Fitting a minibinder to a Clostridiaceae phosphatidylinositol kinase

The surface our binder comes to cover is a stretch of beta strands, where glycines lie among hydrophobic, polar and charged side chains. It belongs to a phosphatidylinositol kinase from Clostridiaceae, and the sequence here may be just one domain of that protein.

The target sequence: MMIERTKTIMKNINIKKLTDTKLKSTNNKKVEEHVHTGVYEGERKDGKIHGYGIYTYTNGTKYVGYWKENTMHGEGTLTWANGEKYIGNWKDDEKHGYGIYTWPDGESYVGNWENDLKTGHGIYSWSNGDTYAGDWLEDNCHGYGIETLNNGDKYIGEWKNNMKNGKGMHISSSGEVFIGEFVDNKKL

The starting design, a helical minibinder of 65 residues: MKDEMKEMIQILIQILQRFEDNEDVKEIVDEVISALENNDNDDIDEEDLIELIEKLMDLLERLLR

Predicted starting complex, target first:
Amino acid sequence: MMIERTKTIMKNINIKKLTDTKLKSTNNKKVEEHVHTGVYEGERKDGKIHGYGIYTYTNGTKYVGYWKENTMHGEGTLTWANGEKYIGNWKDDEKHGYGIYTWPDGESYVGNWENDLKTGHGIYSWSNGDTYAGDWLEDNCHGYGIETLNNGDKYIGEWKNNMKNGKGMHISSSGEVFIGEFVDNKKL
Amino acid sequence: MKDEMKEMIQILIQILQRFEDNEDVKEIVDEVISALENNDNDDIDEEDLIELIEKLMDLLERLLR
């Protein structure tokens, strides 16, 4: 006699897809603007922006931090004119290492960056209170991650291309549990 | 299934250990690990495993505030 698996039955749970809330794009402006579009106050070396300094762009964007040979490099804060902000590490004008990116509506990302892309480990927080904590690859939720919705629903498991994909567990706010395979945010 | 729940607990622990500087994380993760090691036979049931998962998820939720 085959022992049937005890299946935790989930009610019709409205599993919010990560892609339904859309990840916001981040600003990736290049260094050439430093030379021609603003005012610099700070240290220089051999005629180049180098060391600690403040660059104020004509559009109101402002960088405060470290520089290497005319590039943002090391620790620094860039506040864009539209209210977006990055606090963290820079390498050759690109977000790199650990950093915090915030949008004016309260949305945020806290974690690792490489070449202006979210990578490694990080926490993304939506303005409605939803969160994703886990692995990132080239701005996409990837690997292992935990999604917590503001209604209390949770997903723990594998992600690919911003979607639940692979082994996972969904816990409803009422405590009901589903464990199984997901393909593109859908239970199999 | 108990085995799948234990796997999910290990994934949660891996993620939570990224916050190792927090004393609550250390305490709660160590407590969960001890519970699993002390009951690695069939002594721990699915309700107990779910309770451990919820404890780890509650901890994560507090950290994200």
């Amino acid at each position: 006699m085959m022992i049937e698996r005890t299946k935790t039955i989930m009610k019709n749970i409205n599993i919010k897809k990560l892609t339904d809330t859309k990840l916001k794009s981040t600003n990736n402006k290049k260094v050439e603007e430093h030379v021609h579009t603003g005012v610099y106050e700070g240290e220089r070396k051999d005629g180049k922006i180098h060391g600690y300094g403040i660059y104020t762009y004509t559009n109101g964007t402002k960088y405060v931090g470290y520089w290497k040979e005319n590039t943002m490099h090391g620790e620094g804060t860039l506040t864009w004119a539209n209210g977006e902000k990055y606090i963290g590490n820079w390498k050759d004008d690109e977000k790199h290492g650990y950093g915090i990116y915030t949008w004016p509506d309260g949305e945020s990302y806290v974690g690792n960056w490489e070449n202006d892309l979210k990578t490694g480990h990080g926490i993304y927080s939506w303005s409605n209170g939803d969160t994703y904590a886990g692995d990132w690859l080239e701005d996409n939720c990837h690997g292992y991650g935990i999604e917590t919705l503001n209604n209390g629903d949770k997903y723990i498991g594998e992600w690919k291309n911003n979607m639940k994909n692979g082994k996972g567990m969904h816990i409803s706010s009422s405590g009901e549990v589903f464990i199984g395979e997901f393909v593109d945010n859908k239970k199999l | 299934m108990k085995d799948e729940m234990k796997e999910m607990i290990q994934i949660l622990i891996q993620i939570l250990q990224r916050f190792e500087d927090n004393e609550d994380v250390k305490e709660i993760v160590d407590e969960v690990i001890s519970a699993l090691e002390n009951n690695d036979n069939d002594d721990i049931d699915e309700e107990d495993l779910i309770e451990l998962i919820e404890k780890l998820m509650d901890l994560l939720e507090r950290l994200l505030r």

Every structure and outcome here comes from computation, not measurement. Each trial alters the best design so far and is compared with it.

Problem: What happens with E7→A, which removes a negative charge from the binder's first helix?

Solution: The change is predicted to be tolerated. Neither the starting design nor the variant has a reliable placement on the target, so there are no contacts to compare. The starting design stays.

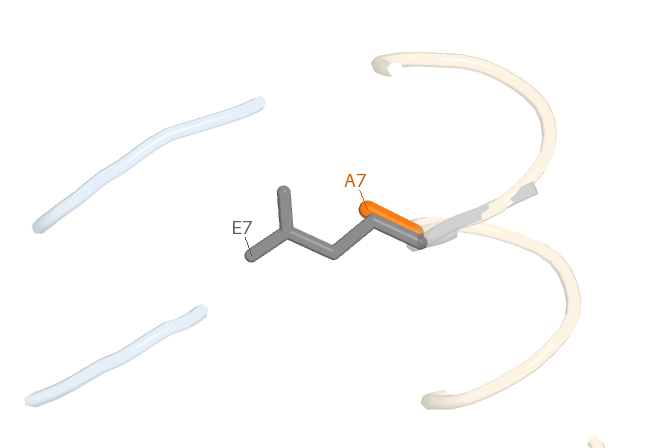
E7→A, with the old binder laid onto the new pose, the old side chain gray and the new one orange; target residues, blue in other close-ups, are too distant to draw. Each close-up shows one of several predicted models, with close polar atoms joined by dashes; the text goes by what most predictions agree on, which may be fewer bonds.

Problem: Does I53→F, an aromatic ring on the binder's third helix, make a difference?

Solution: Predicted binding is essentially unchanged. The binder's position is uncertain with either side chain, and I53 remains.

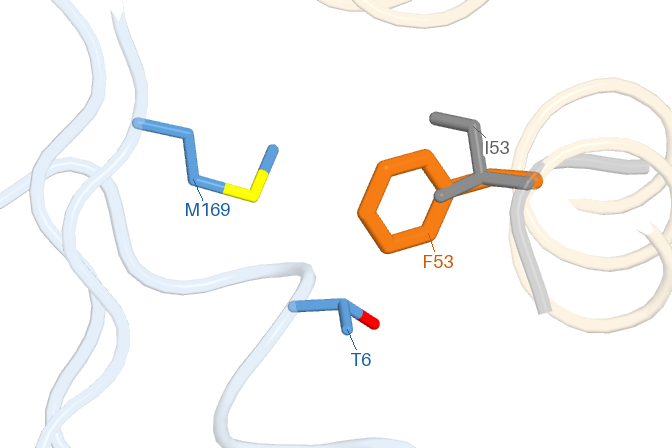
I53→F with target T6 and M169, the old binder laid onto the new pose.

Problem: How do M1→K and E4→K, two lysines near the binder's N terminus, fare together?

Solution: The pair is predicted to be damaging and is dropped. Neither design docks convincingly, so contacts cannot explain the loss or assign it to one change.

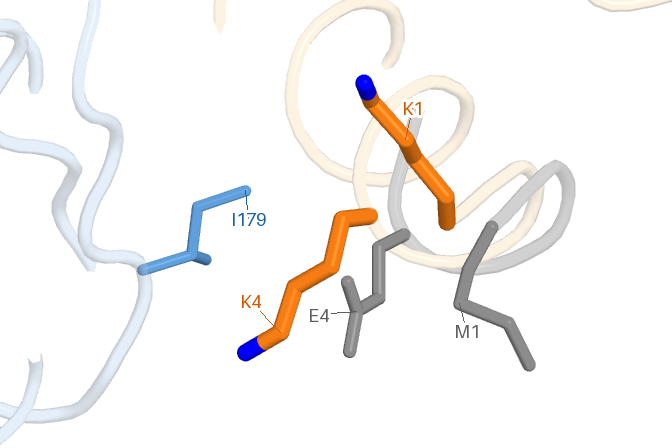
M1→K and E4→K with target I179, the old binder laid onto the new pose.

Problem: What does M8→I do in the binder's first helix?

Solution: Predicted binding is improved. The binder now takes up a well-defined position, with its I8 against target G168, M169 and I179. Glycine leaves the strand's backbone exposed, and isoleucine, less flexible than methionine, may fit that shallow spot more snugly. This becomes the best design so far.

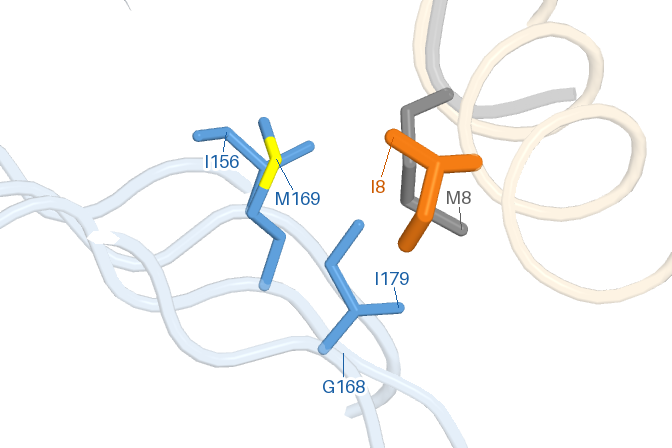
M8→I with target I156, G168, M169 and I179.

Problem: What follows from E61→A on the binder's third helix?

Solution: Predicted binding is reduced. The glutamate rests against target K154 and forms a salt bridge with it, whereas the alanine variant has no dependable pose. The charge pair probably helps hold the binder in place, and E61 stays.

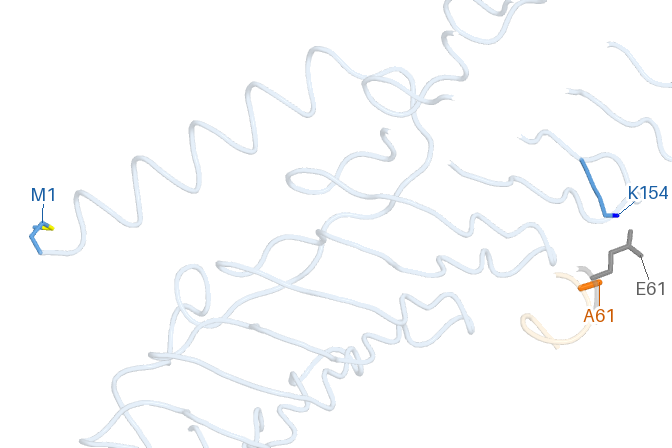
E61→A with target M1 and K154.

Problem: Do two hydrophobic swaps on that helix, M57→L and L64→I, matter?

Solution: Together they are predicted to be strongly advantageous, and both are carried forward. Binder residue 57 still meets target K154 and I156, and residue 64 still meets target I123 and A133, while the binder's I8 loses touch with target I179. The new shapes may fit the same partners better, but the contacts do not explain so large a gain, and neither change can be credited alone.

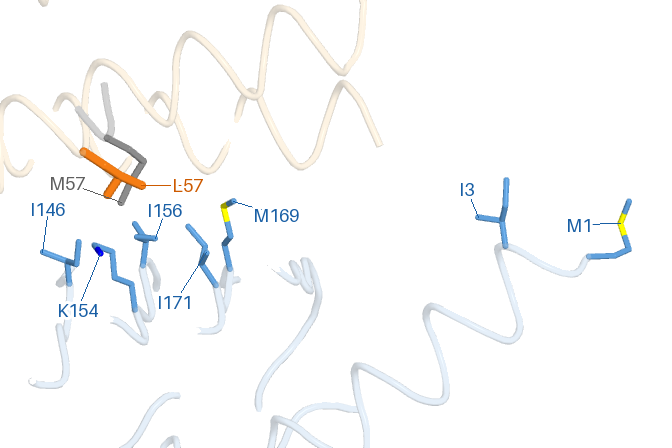
M57→L with target residues including I146, K154, I156 and M169.

Problem: What if E4→R reverses a charge early in the binder's first helix?

Solution: Predicted binding is greatly reduced, so E4 remains. The glutamate lies against target I179, and with arginine the binder can no longer be placed reliably. The earlier variant carrying K4 also lost ground, which suggests that positive charge is unwelcome here, perhaps because target K167 is nearby.

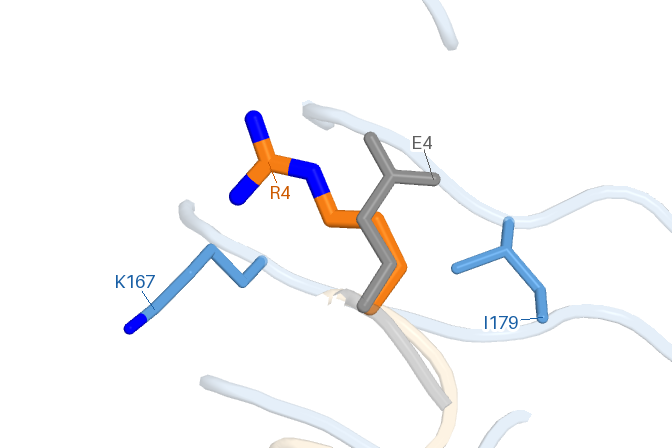
E4→R with target K167 and I179, the variant laid onto the earlier design's pose.

Problem: How does the binder respond to E7→R combined with Q14→V?

Solution: The combination is predicted to be damaging and is not kept. Arginine still touches target K167 but cannot form the glutamate's salt bridge with it. Valine, like glutamine, lies against target Y144, and the overall pose shifts. Bringing two positive charges together is a plausible cause, though the valine may contribute.

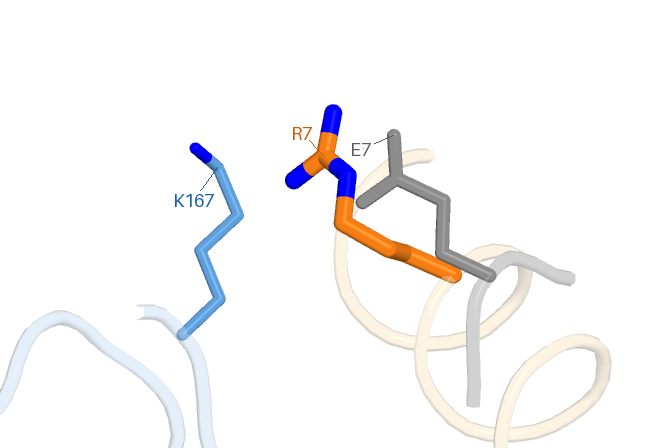
E7→R with target K167.

Problem: What comes of pairing R18→N in the binder's first helix with E61→A in its third?

Solution: Predicted binding is sharply reduced, and both changes are discarded. Asparagine preserves the arginine's packing and hydrogen bond with target H121 but gives up its salt bridge to target D135. Alanine loses the bridge to target K154 and finds no lasting partner. Losing these charge pairs likely outweighs a new contact between binder L12 and target I146. Since E61→A is unfavorable alone in an earlier design, the share due to R18→N is unclear.

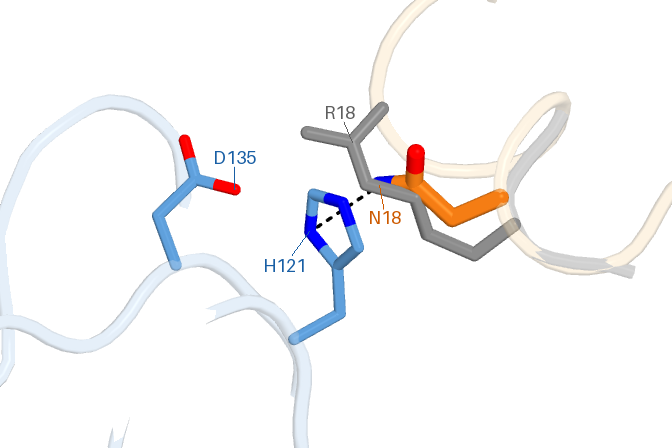
R18→N with target H121 and D135.

Problem: What is the effect of L57→V, a shorter side chain on the binder's third helix?

Solution: The change is predicted to be advantageous and joins the best design so far. Leucine touches target K154 and I156, while valine in this model keeps only K154. A smaller side chain might let the helix sit more comfortably, but the contacts alone do not account for the gain.

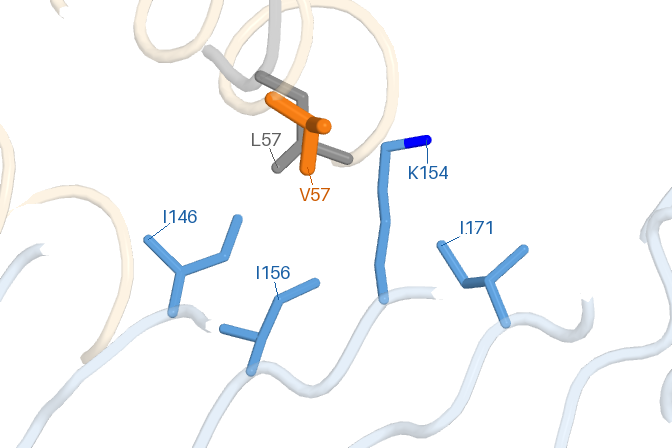
L57→V with target I146, K154, I156 and I171.

Problem: Does V29→A, on the binder's second helix, have any effect?

Solution: It is predicted to be tolerated. Neither side chain makes a persistent contact with the target, which is probably why little changes. V29 stays.

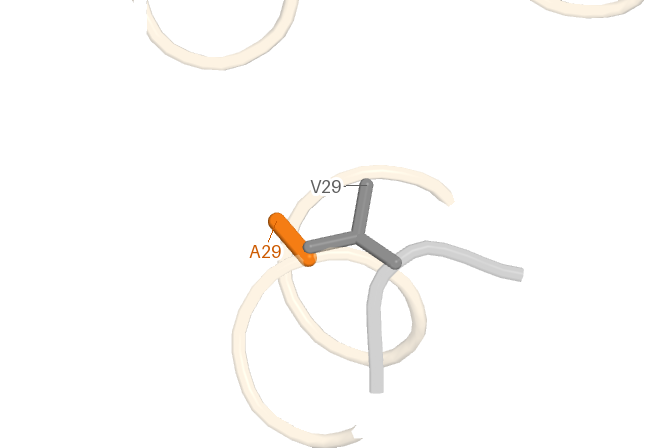
V29→A, with no target residue near enough to draw.

Problem: What happens when I15→L moves a side-chain branch in the binder's first helix?

Solution: Predicted binding is improved, and the change is kept. Both residues cover target Y144, G145 and I146, and binder E61 now packs against its salt-bridge partner, target K154. Leucine branches farther from the backbone and generally favors helices, so it may suit both this glycine-centered patch and its own helix better.

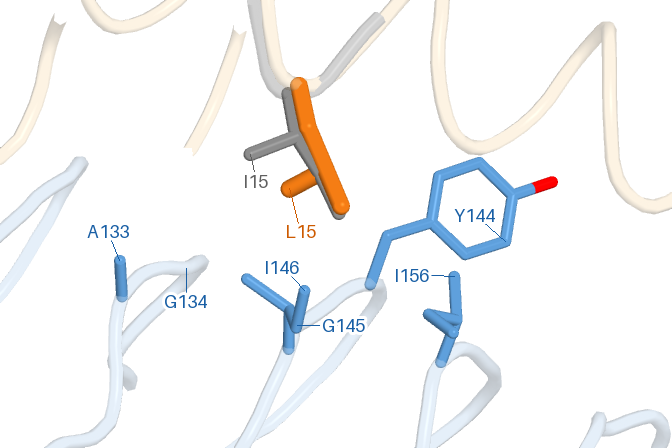
I15→L with target residues including Y144, G145 and I146.

Problem: How does the binder fare with I8→H?

Solution: This change is predicted to be severely damaging, and I8 is retained. Isoleucine covers target G168 and M169, while the histidine variant has no trustworthy placement. A polar ring is probably a poor match for this largely nonpolar spot.

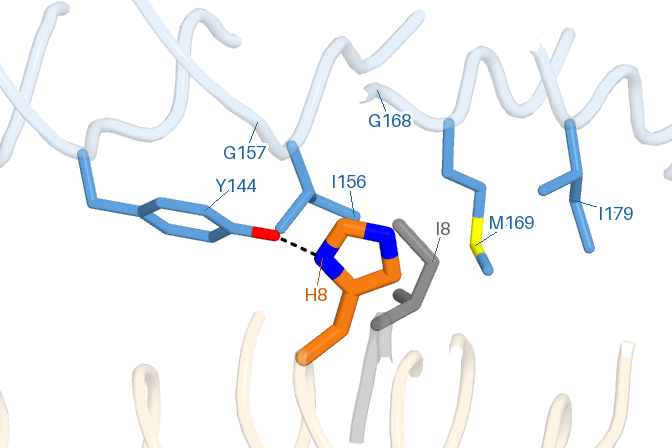
I8→H with target residues including G168, M169 and I179.

Problem: What does trimming the binder's third helix with I53→A do?

Solution: Predicted binding is reduced, so I53 stays. Alanine still touches target M169, as isoleucine does, but binder L15 loses its contact with target I146. The larger side chain may cover the methionine more fully and support the packing around it.

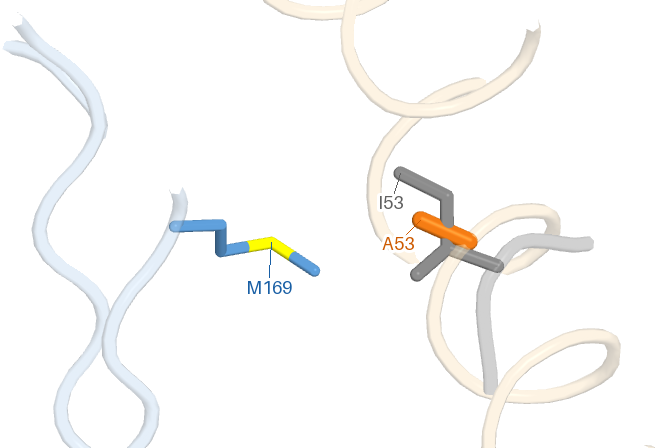
I53→A with target M169.

Problem: What if E61→V replaces the binder's glutamate with a small hydrophobic residue?

Solution: Predicted binding is greatly reduced, and E61 is kept. Valine still lies against target K154, but the salt bridge is gone, as is a hydrogen bond to target T148. Elsewhere, binder R18 stops packing against target D135, and binder F19 loses target H121 and G122. Together with the alanine variants, this suggests that the glutamate's polar contacts help position the whole binder.

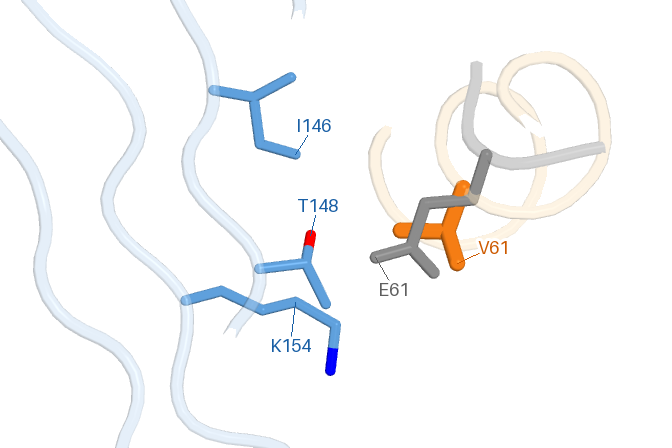
E61→V with target I146, T148 and K154.

The best design overall carries M8→I, I15→L, M57→V (by way of leucine) and L64→I. Its predicted binding is greatly improved over the start, and its interface is modelled with confidence.

The final sequence: MKDEMKEIIQILIQLLQRFEDNEDVKEIVDEVISALENNDNDDIDEEDLIELIEKLVDLLERLIR

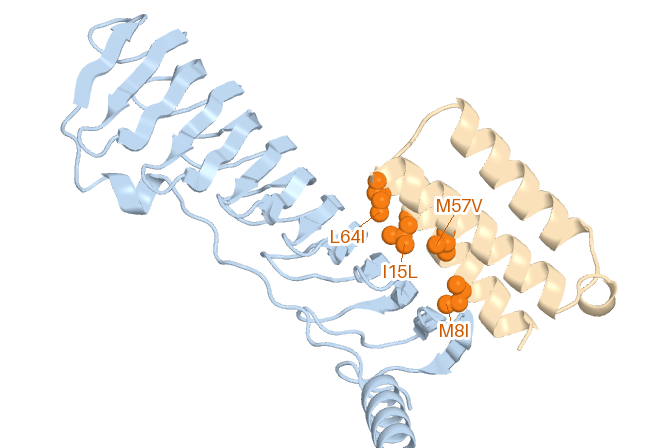
The final complex, with the target pale blue, the binder pale orange and side chains that differ from the start as orange spheres.

The predictions favor a binder that lays hydrophobic side chains from its first and third helices across the target's glycine-rich strands. Isoleucine is preferred at binder position 8, over target G168 and M169, and leucine at 15, over target Y144, G145 and I146. Binder I11 and F19 cover target G157 and the G122 and G134 pair respectively, though neither is varied here. On the third helix, the models favor more bulk than alanine at 53 and a compact valine at 57, which touches target K154 and I156 in the final complex. Binder I64 sits on target I123 and A133, but its benefit is seen only as part of a pair.

Around this core, the predictions favor complementary charges: binder E61 with target K154 and its hydrogen-bond partner T148, and, on less direct evidence, binder E7 with target K167 and binder R18 with target D135. They argue against breaking those pairs, putting a positive charge at binder position 4, or placing a polar ring at position 8.